How can a small protein pair with an exposed strand, cover the hydrophobic side chains on either side of it, and accommodate a rim of mixed charges? That is the problem this site on endoribonuclease YbeY, from unclassified Candidatus Omnitrophota, poses for a 94-residue minibinder.

Target sequence: MTEGVKLPFSKEKAVRYAEKILSILGNRAGSICILFTDDALIRRLNKRYRKRDKSTDVLAFETGDIIISAETAARNSRGFGSTLADELKLYMIHGILHLSGYDDTTSPKKETMRIMEERVLKRL

Starting binder: MDDFERVERVFREAAASLPGDGAKARLQVTVEDEEDGEPLDLSLELSRENGEYFAEVEVGDREHLFVASSAEALVAMIALYLRARAVHVHVRRQ

Predicted starting complex, target first:
């Protein structure tokens, strides 16, 4: 049996990061929920609600729901030489940017999103 | 009312009845997994701290964490999670 990925911060700290991200972006979203889960669960959500039978790093729904694969974050942080904590913060920022109206459907929009992610991450 | 709606109501009542910070409620949910059909028991622990709502799910050695700004947001995500895992669900309170 394979052990799951452990979060590198407490649940209370996760809330503080999310609140700070919302504050930096000037977002006054009413209700938000973040799920930290694994590749298998996020793949099922992606298939069921996005018709894409594959895993992904972050899913964001307009209802304020953000789903993050901690397994993907762990793999990507090792590949990039970053910490798991910073990778998870990037995924939280990415999800909240989507809820704030940003998208990455074109190359200019992807670049804008990347710049915003770096800016917000430095202020956490 | 379908199985998922009944489960959502139980979770809504459990979250609404958390008396204050540090309070916890544990619920057991049996799901019939969509992909393999085997019944699976999930243990969910709901908690409240500093006005924020949490759920922690243990499946084997794995933990899944829900962090929400309201009870309603928490329950909605739990419902999404359960619908992603199961064709049928059943809940009982511990």
């Amino acid at each position: 049996m394979t052990e799951g990925v452990k979060l590198p911060f407490s649940k209370e700290k996760a809330v503080r990061y999310a609140e700070k991200i919302l504050s930096i972006l000037g977002n006054r979203a009413g209700s938000i929920c973040i799920l930290f889960t694994d590749d298998a669960l996020i793949r099922r959500l992606n298939k069921r609600y996005r018709k894409r039978d594959k895993s992904t790093d972050v899913l964001a729904f307009e209802t304020g729901d953000i789903i993050i694969s901690a397994e993907t974050a762990a793999r990507n942080s090792r590949g990039f030489g970053s910490t798991l904590a910073d990778e998870l913060k990037l995924y939280m920022i990415h999800g909240i940017l989507h809820l704030s109206g940003y998208d990455d459907t074109t190359s200019p929009k992807k670049e804008t999103m990347r710049i915003m992610e770096e800016r917000v991450l430095k202020r956490l | 009312m379908d199985d998922f709606e009944r489960v959502e109501r139980v979770f809504r009542e459990a979250a609404a009845s958390l008396p204050g910070d540090g309070a916890k409620a544990r619920l057991q949910v049996t799901v019939e997994d969509e992909e393999d059909g085997e019944p699976l028991d999930l243990s969910l622990e709901l908690s409240r701290e500093n006005g924020e709502y949490f759920a922690e799910v243990e499946v084997g050695d794995r933990e899944h964490l829900f962090v929400a700004s309201s009870a309603e947001a928490l329950v909605a995500m739990i419902a999404l999670y359960l619908r992603a895992r199961a064709v049928h669900v059943h809940v009982r309170r511990q």

At the outset, the binder's fourth strand pairs with the backbone of target Ile32, Ile34 and Phe36, while its second helix lies against target Leu41, Leu45 and Tyr49. Nothing here is measured; structures and outcomes alike are computed predictions. Each trial alters the incumbent, the best design so far, and is compared with it.

## Trial 1

Is predicted binding worse or better with Leu80→Lys?

Result: Better, and this becomes the incumbent. On the second helix, leucine touches target Leu45 and Tyr49; lysine keeps Tyr49 and reaches Asp65 instead of Leu45. A positive charge near that acid plausibly helps.

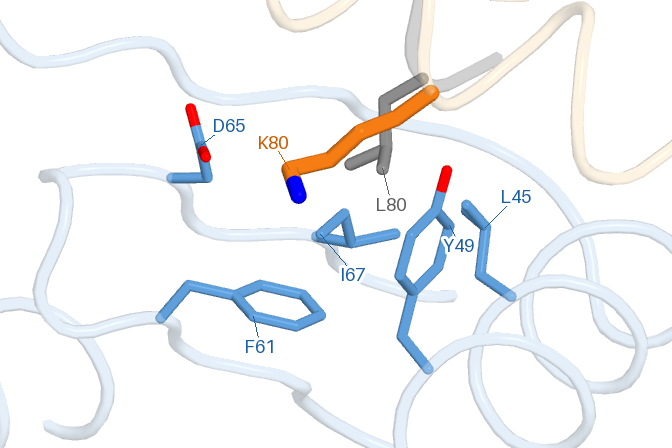
Leu80→Lys beside target Leu45, Tyr49 and Asp65, with the old side chain gray, the new one orange and target residues blue. Only one of the repeated predictions is pictured each time, with dashes for its possible hydrogen bonds; the text follows the consensus of the predictions, so the two can differ.

## Trial 2

With His64→Tyr, would the complex be more or less stable?

Result: Less stable, the model predicts. On the fourth strand, tyrosine trades histidine's hydrogen bond to target Thr37 for one to Asp38. The smaller ring may fit better here.

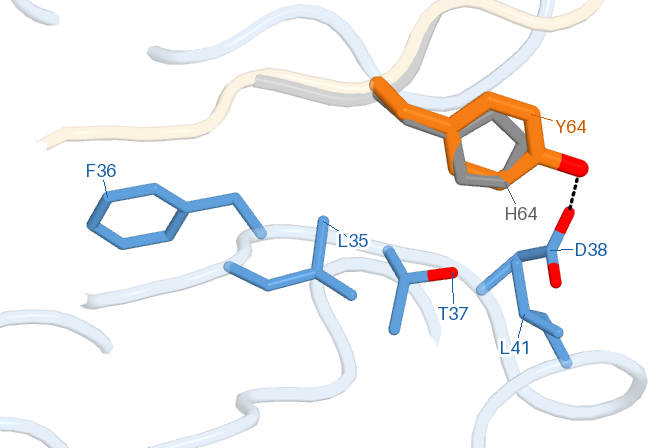
His64→Tyr with target Thr37, Asp38 and Leu41.

## Trial 3

Should I prioritize Met77→Ala when choosing binders to make?

Result: No; predicted binding falls. From the second helix, methionine spans target Cys33, Leu35, Asp65 and Ile67. Alanine reaches only Cys33, probably leaving this patch underfilled.

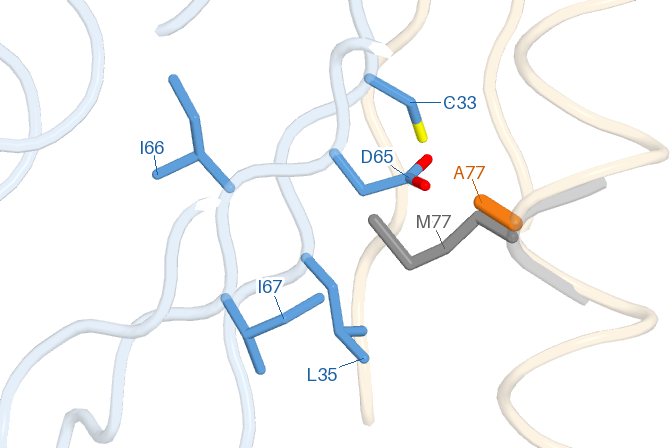
Met77→Ala with target Cys33, Leu35, Asp65 and Ile67.

## Trial 4

Any binding penalty from Met77→Trp?

Result: Yes, a large predicted penalty. The binder can no longer be placed reliably, so its new contacts are unknown. The rigid indole may be too bulky for the space methionine occupies.

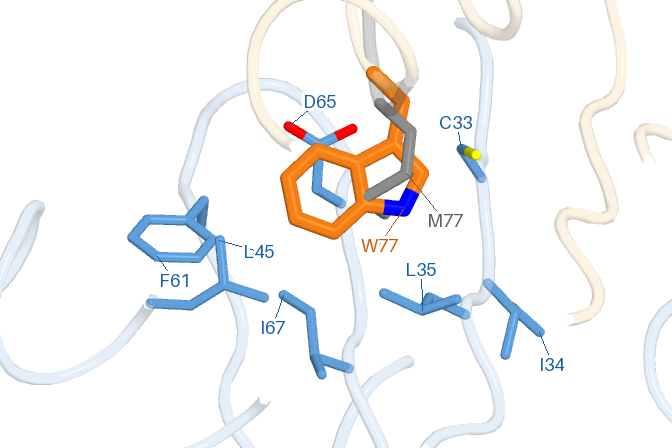
Met77→Trp with target Cys33, Leu35, Phe61 and Ile67.

## Trial 5

How would you describe the impact of Lys80→Arg?

Result: Strongly negative, by prediction. Arginine keeps target Tyr49, adds Leu45 and Phe61, and forms a salt bridge with Asp65, while binder His64 loses its packing against target Thr37. These contacts do not explain so large a drop.

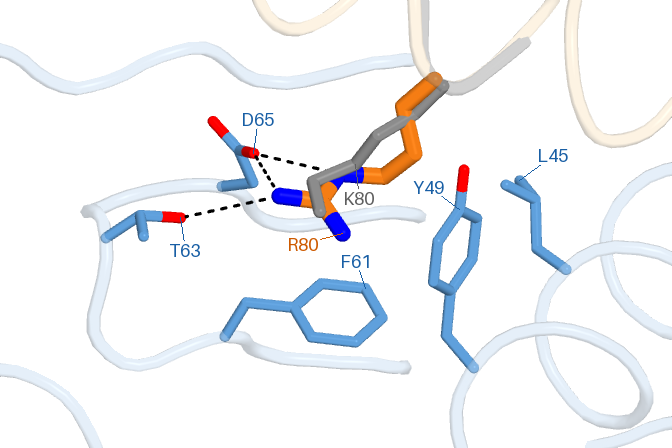
Lys80→Arg with target Leu45, Tyr49, Phe61 and Asp65.

## Trial 6

Is predicted binding worse or better with Asp61→Gln?

Result: Neither, and the incumbent stays. The loop aspartate only grazes target Thr2 and Gly4, and glutamine rests against Glu3. Contact with this end of the target chain seems to matter little.

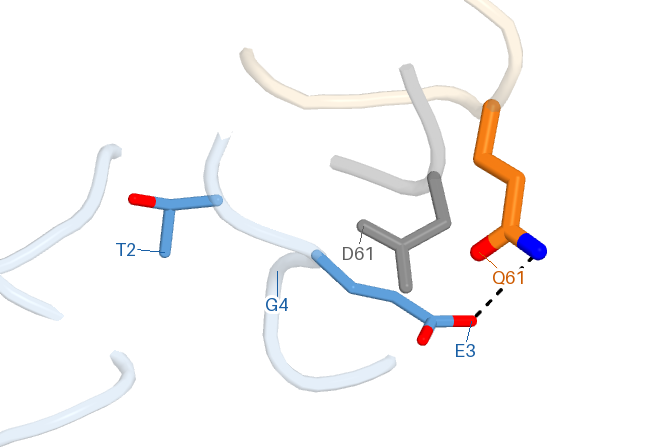
Asp61→Gln with target Thr2, Glu3 and Gly4.

## Trial 7

If Ser69→Phe went into the binder, would the complex be more or less stable?

Result: More stable in the model, so the substitution is kept. This loop position retains its backbone pairing with target Ile32, and the ring now lies against Val15, Ala18, Glu19, Leu22 and Ile32. Burying that largely nonpolar surface probably outweighs losing serine's additional hydrogen bond.

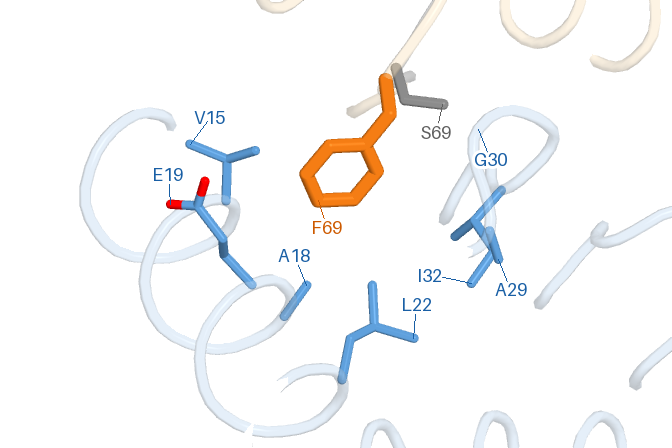
Ser69→Phe with target Val15, Ala18, Glu19, Leu22 and Ile32.

## Trial 8

Should I prioritize Val67→Thr/Phe69→Leu/Leu74→Met?

Result: No; predicted binding falls sharply. Threonine adds a hydrogen bond to the backbone of target Ile34 but puts a polar side chain beside Val15. Leucine at 69 loses target Val15, Ala18 and Leu22, while helix position 74 only brushes target Cys33 either way. Poorer hydrophobic coverage may be responsible, but no substitution is isolated.

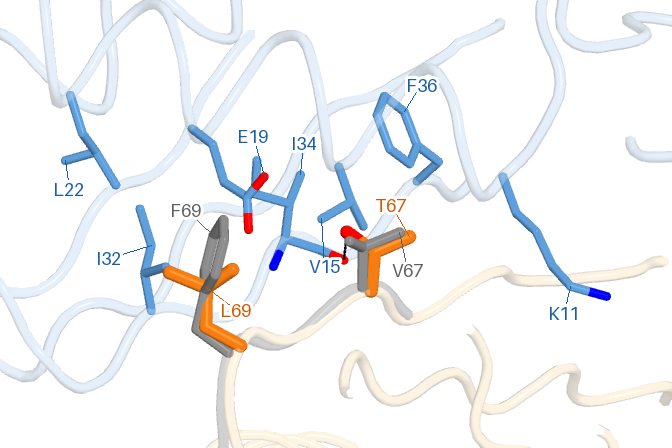
Val67→Thr/Phe69→Leu with target Val15, Leu22, Ile32 and Ile34.

## Trial 9

Any binding penalty from Leu65→Asp?

Result: None predicted, and no bonus either, so leucine stays. Aspartate preserves the strand's backbone bond to target Phe36, loses the packing against it, and forms a salt bridge with Lys11. Gain and loss may cancel.

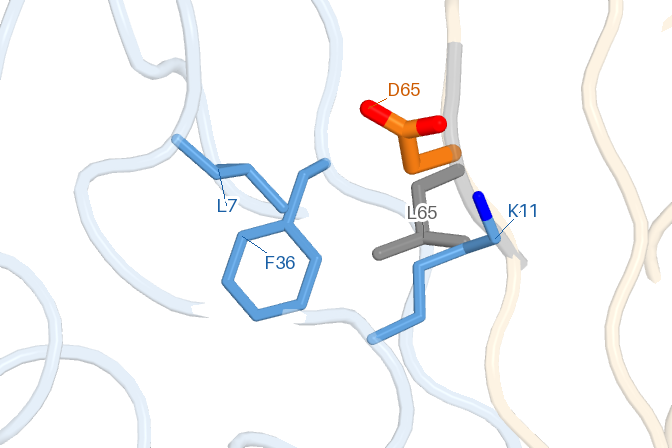
Leu65→Asp with target Leu7, Lys11 and Phe36.

## Trial 10

What is the expected impact of Ala76→His on binding?

Result: Negligible, most likely, and the incumbent stands. This helix alanine has no lasting contact, whereas histidine hydrogen-bonds to target Asp65. The bond may only repay the cost of displacing water.

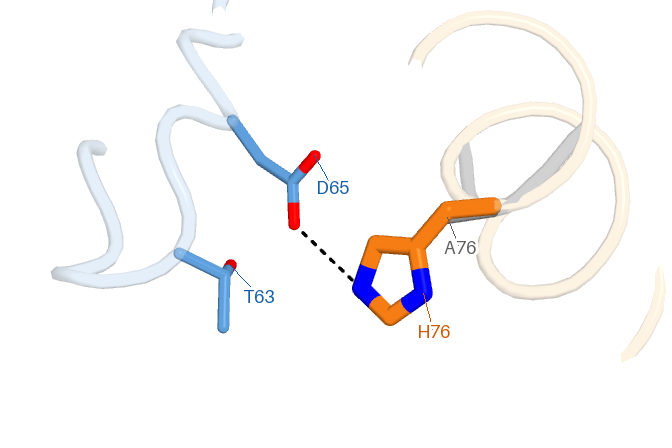
Ala76→His with target Thr63 and Asp65.

## Trial 11

Is predicted binding worse or better with Glu49→Ala/Phe66→Leu/Ala84→His?

Result: Far worse. Alanine at 49 scarcely reaches target Glu12, and leucine on the fourth strand keeps target Leu35 but loses Cys33. Helix position 84 shifts from target Arg44 and Leu45 to Arg48 and Tyr49, and binder Glu35 loses its salt bridge to target Arg44. Histidine may displace the helix, though the three effects cannot be separated.

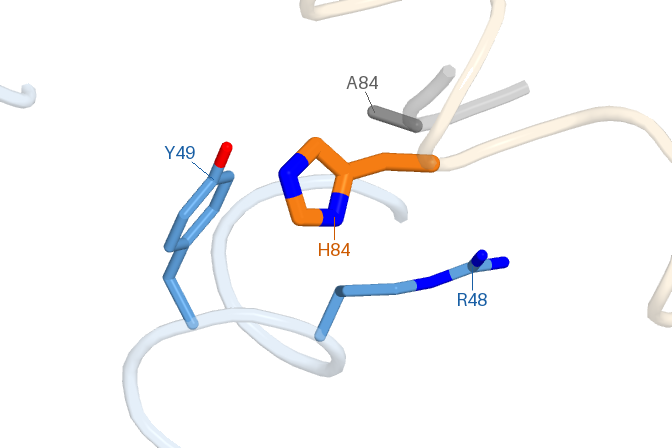
Ala84→His with target Arg48 and Tyr49, the old binder overlaid on the new pose.

## Trial 12

With Lys80→Arg, now alongside binder Phe69, would the complex be more or less stable?

Result: Less stable, the model predicts. Here both side chains touch target Tyr49 and pair with Asp65, so arginine adds no partner. Binder Glu35 also loses its salt bridge to target Arg44, which may contribute.

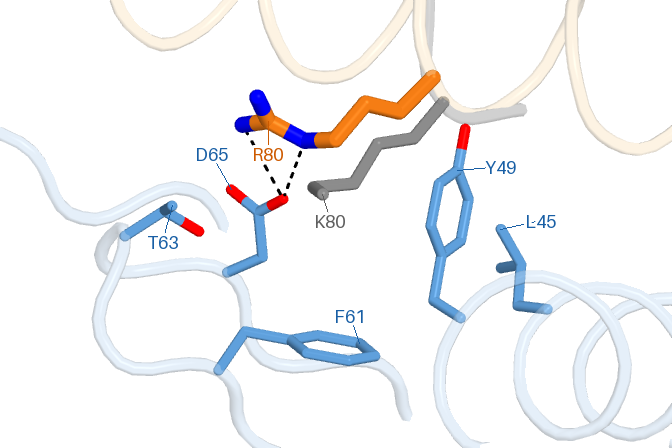
Lys80→Arg with target Tyr49 and Asp65.

## Trial 13

Should I prioritize Glu49→Arg/Ala76→His/Tyr81→Met?

Result: Yes; predicted binding rises, and all three enter the incumbent. On the second strand, where glutamate has no steady partner, arginine forms a salt bridge with target Glu12. Histidine bonds to target Asp65, and methionine replaces tyrosine against target Leu41. Since histidine alone changes little in trial 10, the charge reversal is an appealing explanation, but its share is not isolated.

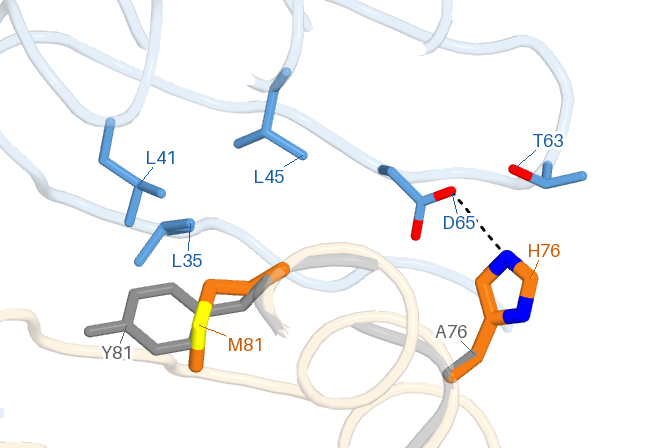
Ala76→His/Tyr81→Met with target Leu41 and Asp65.

## Trial 14

Any binding penalty from Arg83→Gly?

Result: Yes, a predicted penalty. Glycine keeps the backbone hydrogen bond with target Arg48 and removes a positive charge near it, so these contacts do not account for the loss. Glycine's flexibility may weaken the binder's helix.

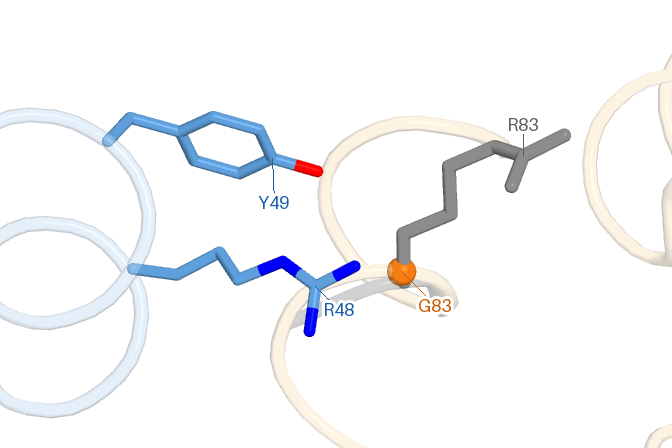
Arg83→Gly with target Arg48 and Tyr49.

## Trial 15

How would you describe the predicted impact of Phe54→Tyr?

Result: Negligible, most likely, so phenylalanine stays. From the third strand, either ring covers target Lys11 and Val15. Tyrosine also touches Glu12, apparently to little effect.

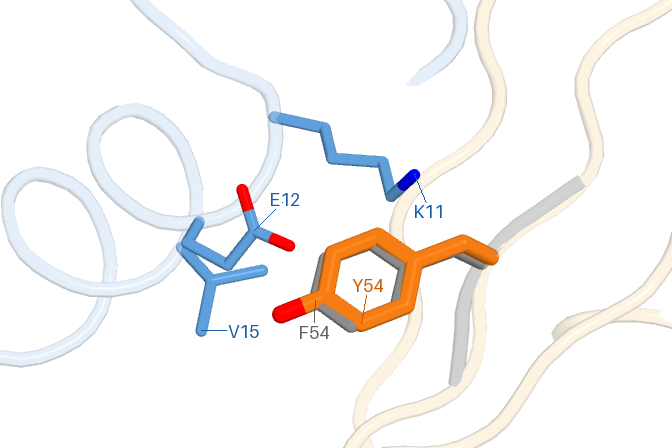
Phe54→Tyr with target Lys11, Glu12 and Val15.

## Trial 16

Is predicted binding worse or better with Glu34→Gln/Arg62→Gln/Ala84→Gly?

Result: Far worse, with no dependable model of the complex. In the incumbent, loop residue Glu34 skims target Arg44, strand residue Arg62 pairs with target Asp38 and Glu71, and helix residue Ala84 nestles against target Arg44, Leu45 and Arg48. Lost salt bridges or a loosened helix could each be responsible.

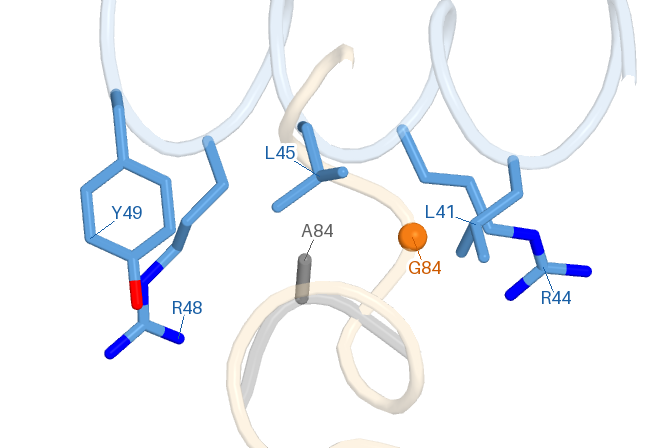
Ala84→Gly with target Arg44, Leu45 and Arg48, the variant overlaid on the earlier design's pose.

## Trial 17

With Phe69→Leu/Ser70→Thr/Glu72→Asp, would the complex be more or less stable?

Result: About equally stable in the model, so nothing is carried forward. Leucine retains only target Glu19 and Ile32, threonine loses serine's hydrogen bond to target Gly30, and helix position 72 remains without a steady partner. New contacts, including binder Ala73 with target Ile32, may compensate. This also cautions against blaming trial 8 on leucine alone.

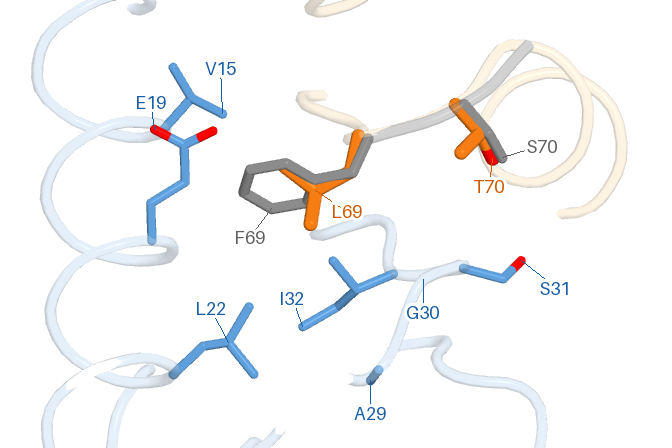
Phe69→Leu/Ser70→Thr with target Glu19, Gly30 and Ile32.

## Trial 18

Should I prioritize Leu65→Ser/His76→Lys/Met77→Leu?

Result: No particular reason; predicted binding is about unchanged, and the incumbent stays. Serine gives up packing against target Leu7, Lys11 and Phe36 but keeps the backbone pairing, and lysine loses histidine's bond to target Asp65. Leucine at 77 touches the same residues as methionine, which may help explain the tolerance.

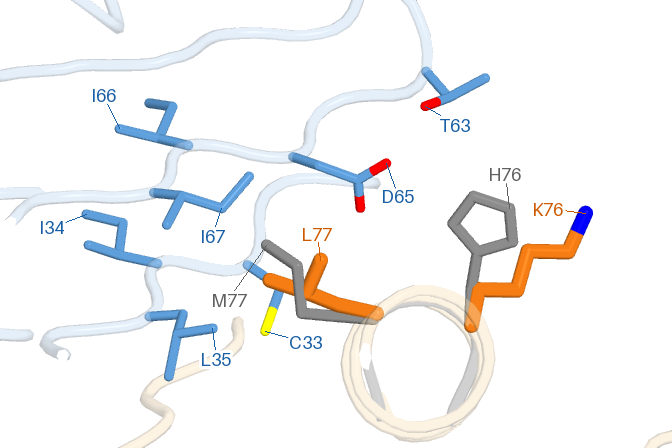
His76→Lys/Met77→Leu with target Cys33, Leu35, Asp65 and Ile67.

## What does this target want?

The best design comes from trial 13. It carries Glu49→Arg/Ser69→Phe/Ala76→His/Leu80→Lys/Tyr81→Met and is predicted to bind far better than the start.

Final binder: MDDFERVERVFREAAASLPGDGAKARLQVTVEDEEDGEPLDLSLELSRRNGEYFAEVEVGDREHLFVAFSAEALVHMIAKMLRARAVHVHVRRQ

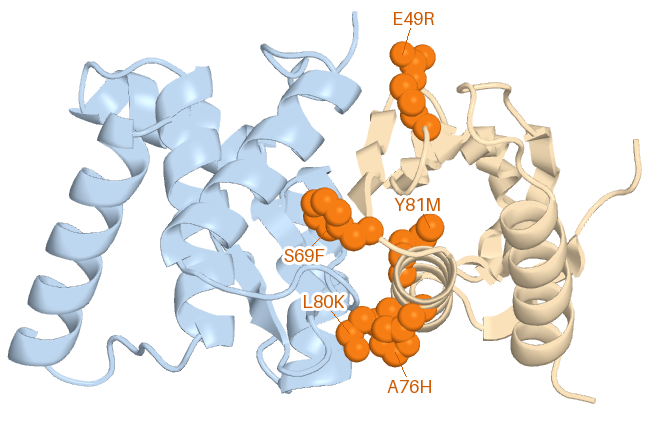
The final complex, with the target pale blue, the binder pale orange and side chains that differ from the start as orange spheres.

The predictions favor a binder whose positions 65, 67 and 69 pair with the backbone of target Phe36, Ile34 and Ile32. The side chain at 65 can vary, while 69 does well with a hydrophobic one: phenylalanine, or leucine in some combinations.

On the binder's helix, they favor a medium-sized nonpolar residue at 77, over target Cys33, Leu35 and Ile67, and lysine at 80, beside target Tyr49 and Asp65. Around the rim, the favored design keeps binder His64 against target Thr37 and matches charges: binder Arg49 with target Glu12, binder Arg62 with target Asp38 and Glu71, and binder Glu35 with target Arg44. None of those charge pairs is tested alone.

The predictions argue against alanine or tryptophan at binder position 77, arginine at 80, tyrosine at 64 and glycine at 83. Keeping binder Phe66, Val67 and Ala84 also looks prudent, although that evidence comes only from combined substitutions.